Substitutions in a minibinder against an HxlR family regulator

The target is a bacterial HxlR family transcriptional regulator.

Target sequence: MAHDPNKPACRTISGLLQRVGDKWSVLVVHTLAHGSRRFSELRREIPSVSQRMLTLTLRNLERDGLVNRTVTPTVPPRVDYELTELGHALTVPINALSQWALDNVDAISAAQARFDAARDEPNPASFA

Starting binder sequence: SLSIVTLLMMLIQLMRVIRAAFQALKDNSTSEEDREDYQGFIDQIDSIIARLKRELEEEKAKEQ

The two are predicted to dock like this:
């Protein structure tokens, strides 16, 4: 799937990995999970993000159908960003996996260390 | 409340969990085409983890 970029499912999974692995995308989605925001409010809540990067991030999320931009015809026009139904649905597995990983970081790290140590040093004592 | 450093650590761990799932799928697959696809995802995840680790070190340096 990800090995063949012409397969639609592989493109979809690869695209999702790009978003879930992108700190700006996750921060924006996390922030919008709590309600719609204007651009300036997102900048304030994510102070390390540049205007250029936030613009690109929102454009990518909108293109992916995860974020919707709504223009309210006031004077001046009000522009709000919010998660789509798909965007909200995506936060559920992301939050669950993130929380599981955080809850288990020590256990996972210990298991990885034991595996790596056994493989790098294939237990010479048992062979000797 | 959620610092960039904490977020990057969370994302690295999330990527490791997803990587383990694809490794398990690959290890249990009998289809060579599927195993190649799972390896492709693993390779992509490894690239993402490497980038996240660089970003984490950069953010830790800023918070010094």
């Amino acid at each position: 799937m990800a090995h063949d970029p012409n397969k639609p499912a592989c493109r979809t999974i690869s695209g999702l990995l790009q978003r879930v692995g992108d700190k700006w995308s996750v921060l924006v989605v996390h922030t919008l999970a709590h309600g719609s925001r204007r651009f300036s409010e997102l900048r304030r809540e994510i102070p390390s993000v540049s205007q250029r990067m936030l613009t690109l991030t929102l454009r990518n999320l909108e293109r992916d159908g995860l974020v919707n931009r709504t223009v309210t015809p006031t004077v001046p026009p009000r522009v709000d960003y919010e998660l789509t139904e798909l965007g909200h649905a995506l936060t559920v597995p992301i939050n669950a996996l993130s929380q599981w990983a955080l809850d288990n970081v020590d256990a996972i790290s210990a298991a990885q260390a034991r595996f790596d140590a056994a493989r790098d040093e294939p237990n010479p004592a048992s062979f000797a | 409340s959620l610092s960039i450093v904490t977020l990057l650590m969370m994302l690295i761990q999330l990527m490791r969990v997803i990587r383990a799932a694809f490794q398990a799928l690959k290890d249990n697959s009998t289809s060579e085409e599927d195993r190649e696809d799972y390896q492709g995802f693993i390779d992509q995840i490894d690239s993402i983890i490497a980038r996240l680790k660089r970003e984490l070190e950069e953010e830790k340096a800023k918070e010094q």

All structures and binding outcomes here came from computation, and none was measured in an experiment.

The first variant combined F41G and I48L, and predicted binding was weaker. In the binder's second helix, Phe41 had rested against target Ile13 and Leu17, and Ile48 against target Leu17 and Gly21. The variant could not be placed reliably on the target. Glycine removes the aromatic ring and tends to destabilize helices, which may have been costly, although the leucine could also have contributed.

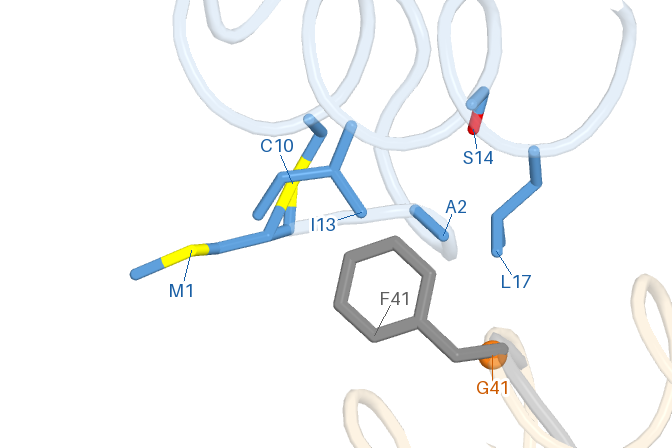
F41G overlaid on the parent pose near target Cys10, Ile13 and Leu17, with the old side chain gray, the new one orange and target residues blue. These views use one predicted model apiece and draw its polar contacts as dashes; the text counts only contacts that most of the models share.

F41Y with I48V also underperformed in silico. The binding geometry was again uncertain, so the new contacts were unknown. Tyrosine keeps the ring but adds a polar hydroxyl, while valine shortens the side chain, and either might have spoiled the hydrophobic fit around target Leu17.

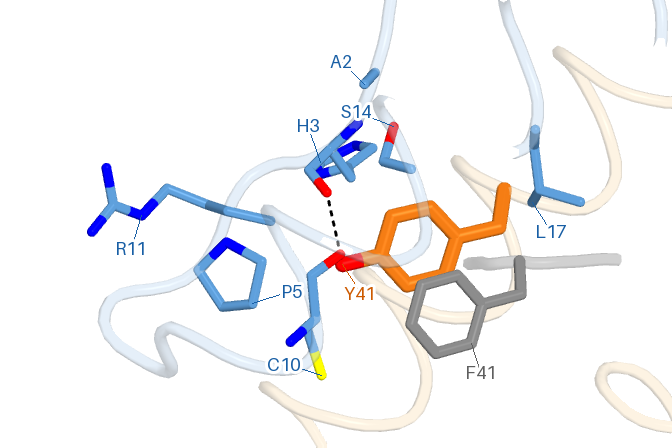
F41Y with target Cys10, Ser14 and Leu17.

The calculation disfavored L7R plus V17P, both in the first helix. Binder Leu7 had lain against target Lys23, Val26 and Leu27, and binder Val17 against target Trp100. No dependable model of the complex emerged. Arginine would bring positive charge close to a lysine, and proline interrupts helical hydrogen bonding, so both were plausible liabilities.

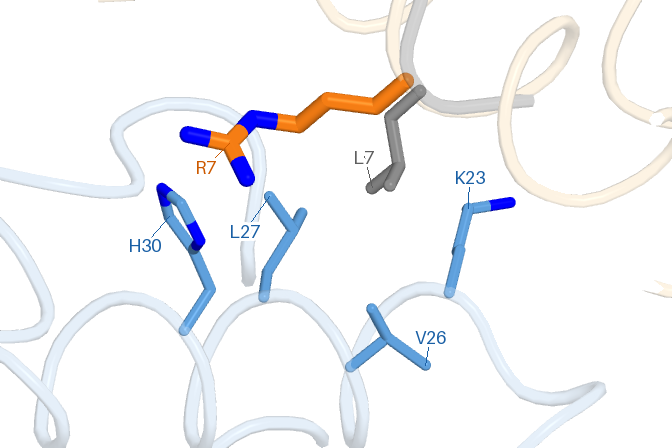
L7R overlaid on the parent pose near target Lys23, Val26 and Leu27.

Predicted affinity decreased with L8W and E33Q. Binder Leu8 had touched target Lys23, and binder Glu33 had formed a salt bridge with target Lys7. Glutamine cannot supply that negative charge, and tryptophan may have been too bulky, but the placement was too uncertain to tell.

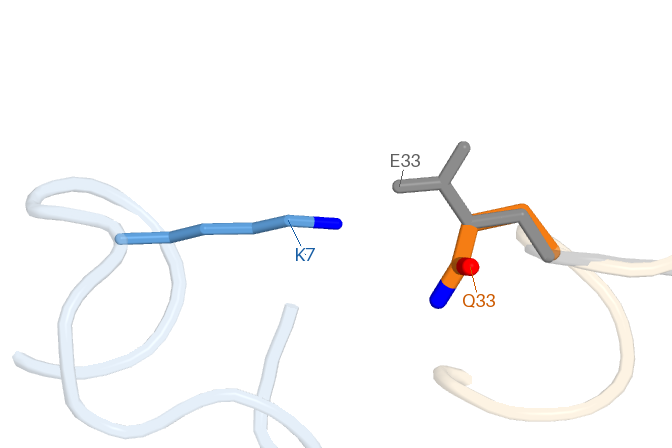
E33Q overlaid on the parent pose near target Lys7.

L11M together with R51I was predicted to be harmful. In the parent sequence, Leu11 met target Lys23 and Val26, while Arg51 hydrogen-bonded to the backbone of target Gly21. The variant had no well-defined binding mode. Isoleucine's side chain cannot make that bond, and flexible methionine may have filled leucine's space less well.

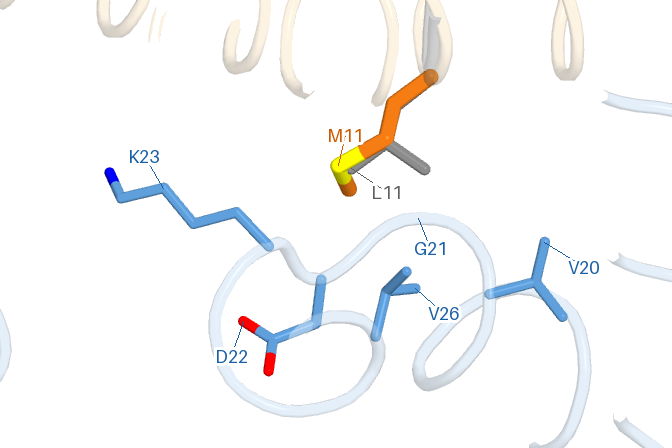
L11M overlaid on the parent pose near target Val20, Lys23 and Val26.

V17L and L52Q left predicted binding about the same. Binder position 17 lost its contact with target Trp100. At position 52, where leucine had only grazed target Gly21, glutamine hydrogen-bonded to that residue's backbone, and binder Ile4 gained contact with target Lys23 and Trp24. The gains and the loss may have canceled, and the pair was not kept.

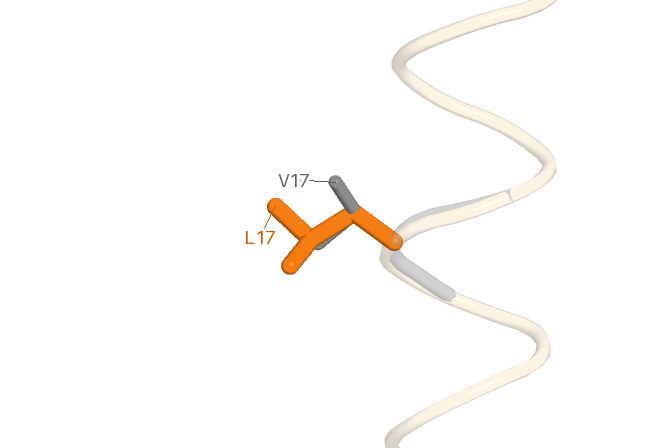
V17L, with the parent overlaid on the new pose and no target residue near enough to draw.

For Q13R with E55S, predicted binding was weaker. Binder Gln13 had sat against target Val105, and binder Glu55 had paired with target Lys23. With no trustworthy geometry, the explanation was only chemical inference: arginine put a charge beside a hydrophobic surface, and serine gave up a salt bridge.

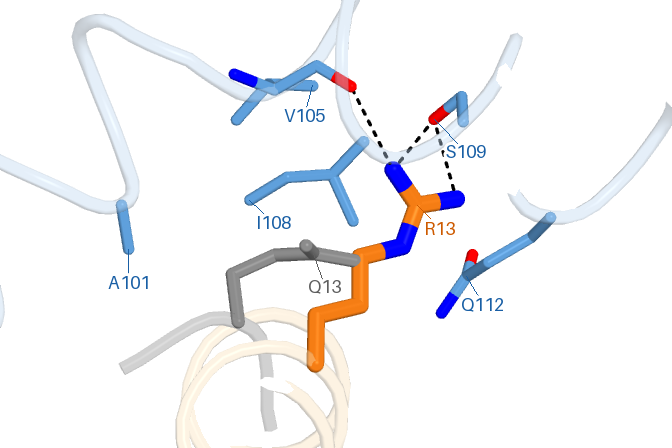
Q13R with target Val105, Ile108 and Gln112.

L2I on its own was predicted to be harmless, with no real gain. Neither leucine nor isoleucine made a persistent target contact from this loop near the binder's N-terminus, which fit the neutral result. The starting design remained the parent sequence.

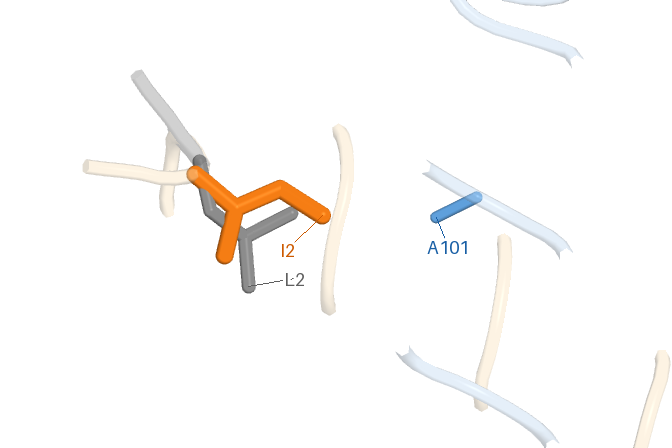
L2I near target Ala101, with the parent overlaid on the new pose.

Predicted affinity increased with I4L and L14I. Binder Ile4 had only brushed target Trp24, Leu27 and Ser48, whereas leucine settled against Trp24 and Ser48. At binder position 14, isoleucine kept the contact with target Leu97 but lost that with Val20. Both substitutions changed shape while preserving hydrophobicity, and their effects could not be separated. This variant became the parent sequence.

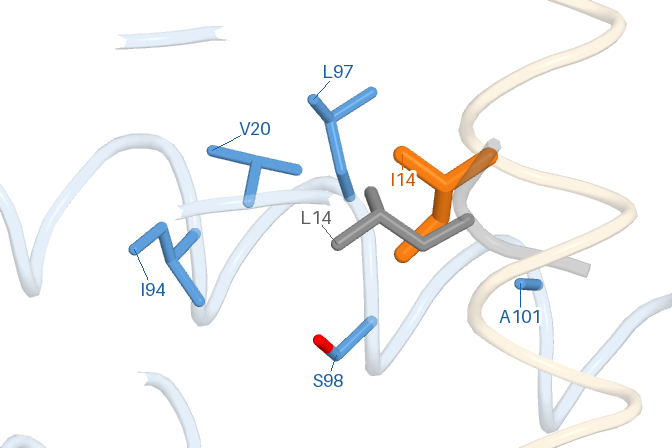
L14I with target Val20, Leu97 and Ser98.

L11S combined with F41L was strongly disfavored by the calculation. Binder Leu11 had covered target Lys23 and Val26, and Phe41 had by now reached target His3 and Cys10 as well as Ile13 and Leu17. The variant could not be positioned with any certainty. Shrinking a hydrophobic side chain on each helix probably removed too much buried surface.

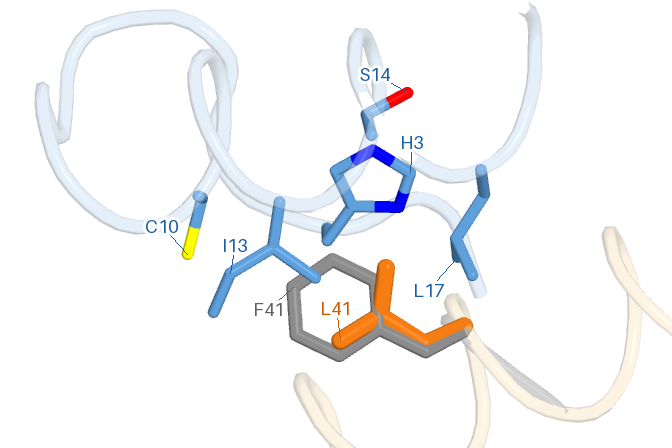
F41L overlaid on the parent pose near target His3, Cys10, Ile13 and Leu17.

Q44D and L52N together outperformed the parent sequence in silico. Binder Gln44 had hydrogen-bonded to both the side chain and backbone of target Ser14 and leaned on Ser14 and Leu17, while the shorter aspartate kept only the side-chain bond. Asn52 replaced leucine's marginal contact with a hydrogen bond to the target's Gly21 backbone, and binder Ile48 gained contact with target Gln18. The new bond may have helped, though Gln52 had made one too in a pair that gave no net gain. Both substitutions were carried forward.

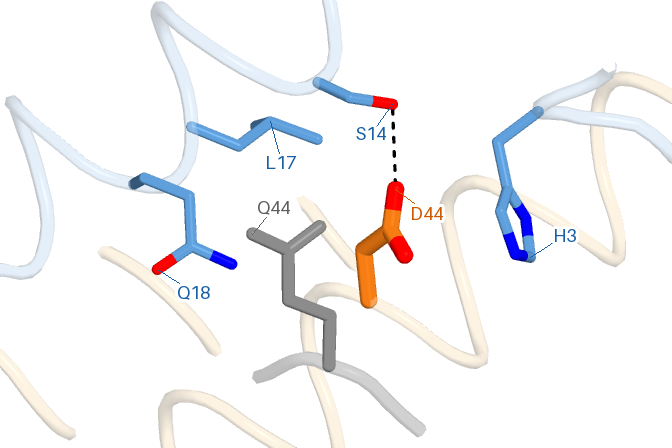
Q44D with target His3, Ser14, Leu17 and Gln18.

Q13I with S47T was predicted to be helpful. Binder Gln13 no longer had a consistent target contact in the parent sequence, but isoleucine lay against target Trp100 and Ile108, a natural setting for a nonpolar side chain. Neither serine nor threonine at binder position 47 engaged the target steadily. That made Ile13 the likelier contributor, although it was not tested alone, and both were kept.

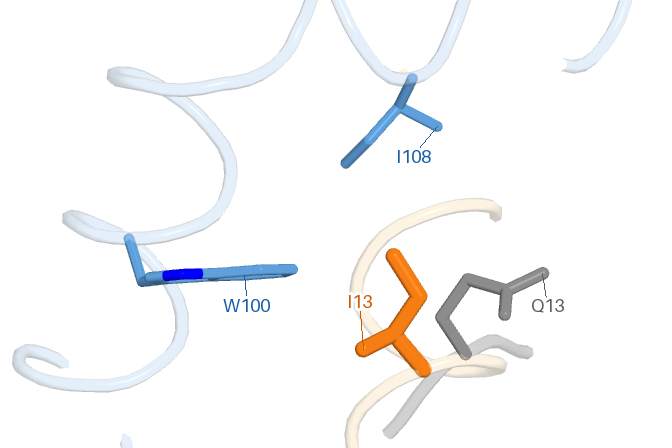
Q13I with target Trp100 and Ile108.

Predicted affinity fell sharply with L11A and I48P. Binder Leu11 had contacted target Lys23, and Ile48 had spanned target Leu17, Gln18 and Gly21. No reliable complex was obtained. Alanine removes most of leucine's bulk, and proline probably distorted the second helix where it crossed the target.

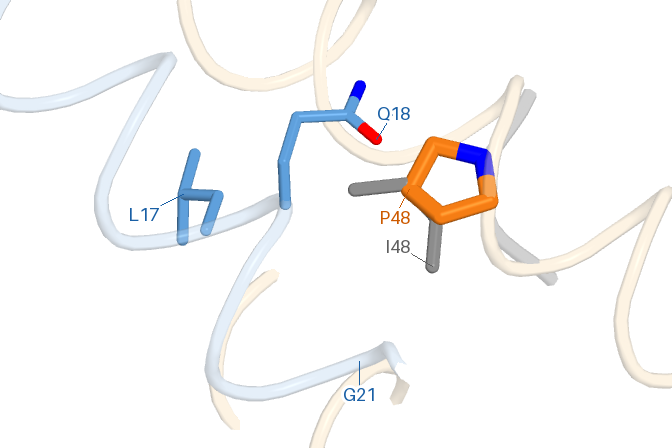
I48P overlaid on the parent pose near target Leu17, Gln18 and Gly21.

L4I and D44Q, which restored two starting residues, underperformed in silico. Binder position 4 touched target Trp24 with either side chain. Gln44 regained its backbone hydrogen bond to target Ser14 and its contacts with Ser14 and Leu17. The contact pattern looked richer, so it did not explain the decline, and Leu4 and Asp44 stayed.

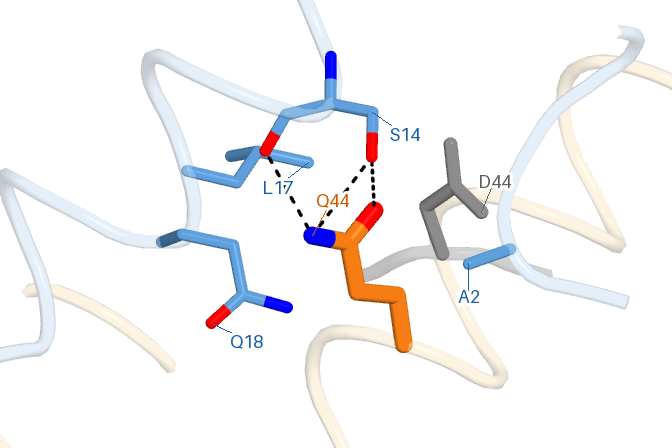
D44Q with target Ser14, Leu17 and Gln18.

The calculation favored L8D. Leucine had simply rested against target Lys23, while aspartate kept that contact and added a salt bridge. Binder Glu55 also drew against Lys23, Glu59 formed a salt bridge with it, and binder Ile13 reached target Val105. The binder lost Leu4's contact with target Trp24 and a hydrogen bond from Arg51 to target Gln18. Since this was a single substitution, the gain belonged to Asp8, most likely through charge complementarity, and it joined the parent sequence.

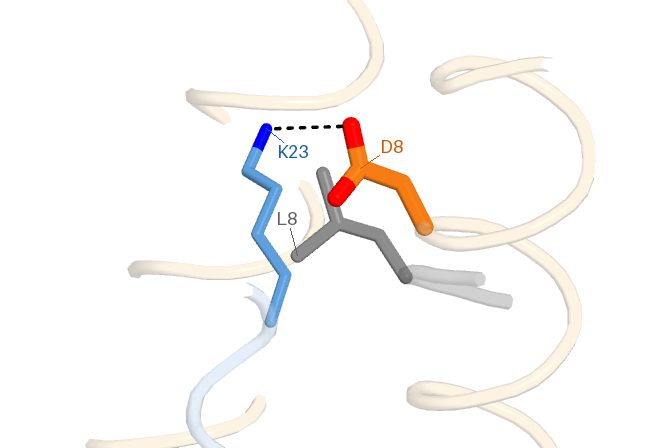
L8D with target Lys23.

With I45V and E55W, predicted binding was weaker. Binder Val45 still touched target Leu17, as isoleucine had. Trp55 lay against target Asp22 and Lys23 but could not replace glutamate's salt bridge to Lys23. Binder Leu4 regained target Trp24, yet the lost charge pair, the smaller residue at 45, or both apparently mattered more.

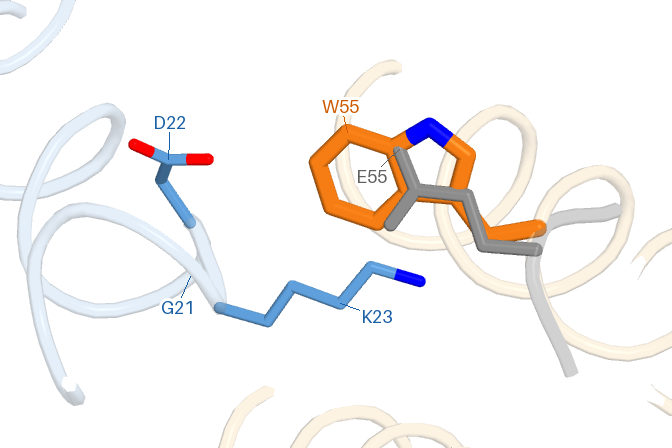
E55W with target Gly21, Asp22 and Lys23.

K53D was predicted to be harmful. Binder Lys53 had made only glancing contact with target Ser126 and Ala128, and aspartate made no lasting contact. Although binder Leu4 gained target Trp24 and Ser48, binder Met9, Ile12 and Ile13 all lost target Phe127. One possibility was that the negative charge repelled the target's C-terminal carboxylate and dislodged that tail.

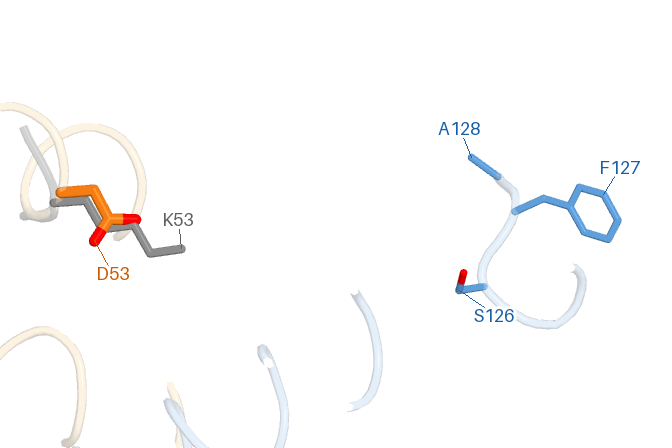
K53D with target Ser126, Phe127 and Ala128.

L56S made predicted binding far weaker. Binder Leu56 had only skimmed target Phe127. Serine hydrogen-bonded to target Lys23, but the binder shifted: its Leu7 traded target Lys23 for Val26, and its Met9 and Ile12 lost Phe127. New contacts from binder Leu2 to target His30 and binder Leu4 to target Ile46 did not compensate. Leu56 may have supported the binder's own helical packing or helped seat the target's tail.

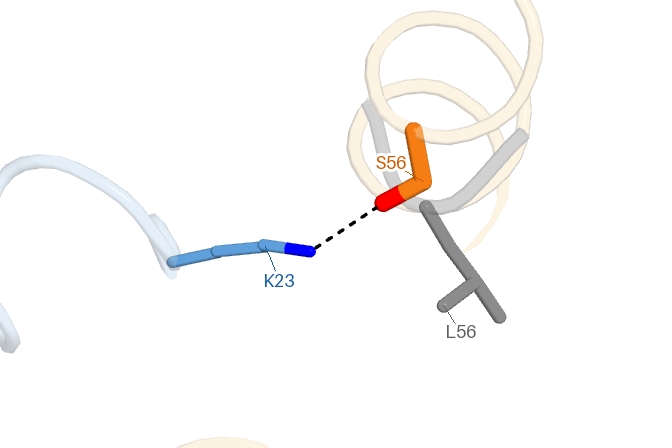
L56S near target Lys23, with the parent overlaid on the new pose.

The best design overall carried I4L, L8D, Q13I, L14I, Q44D, S47T and L52N. Its predicted binding was far stronger than that of the starting design, and its interface was modelled with confidence.

Final binder sequence: SLSLVTLDMMLIIIMRVIRAAFQALKDNSTSEEDREDYQGFIDDIDTIIARNKRELEEEKAKEQ

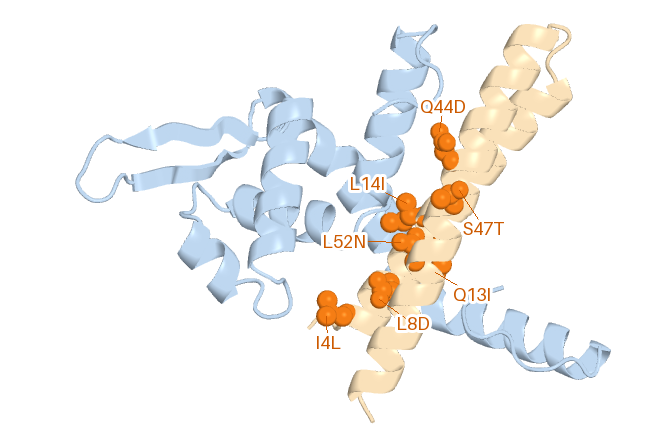
The final complex, with the target pale blue, the binder pale orange and side chains that differ from the start as orange spheres.

Taken together, the predictions favored a hydrophobic center bordered by acidic and polar residues. On the binder's first helix, Leu7 and Leu11 lay along target Lys23, and Met15 covered Val20 and Gly21. Binder Met10, Ile13 and Ile14 supplied nonpolar side chains for the target surface from Leu97 to Ile108, while binder Met9, Ile12 and Ile13 held target Phe127. On the second helix, Phe41, Ile45 and Ile48 gathered around target Leu17.

At the edges, the favored design offered carboxylates to the target's lysines: Asp8, Glu55 and Glu59 for Lys23, and Glu33 and Asp37 for Lys7. It also used hydrogen-bonding side chains, with Asp44 for target His3 and Ser14, and Arg51 and Asn52 for the target's Gly21 backbone.

The predictions argued against replacing binder Leu11, Phe41 or Ile48, removing the charge at 33 or 55, and putting proline or glycine in the helices, though all of that evidence came from paired substitutions. Single substitutions favored aspartate over leucine at position 8, and favored keeping Lys53 and Leu56 rather than aspartate and serine, even though both residues lay at the margin of the interface.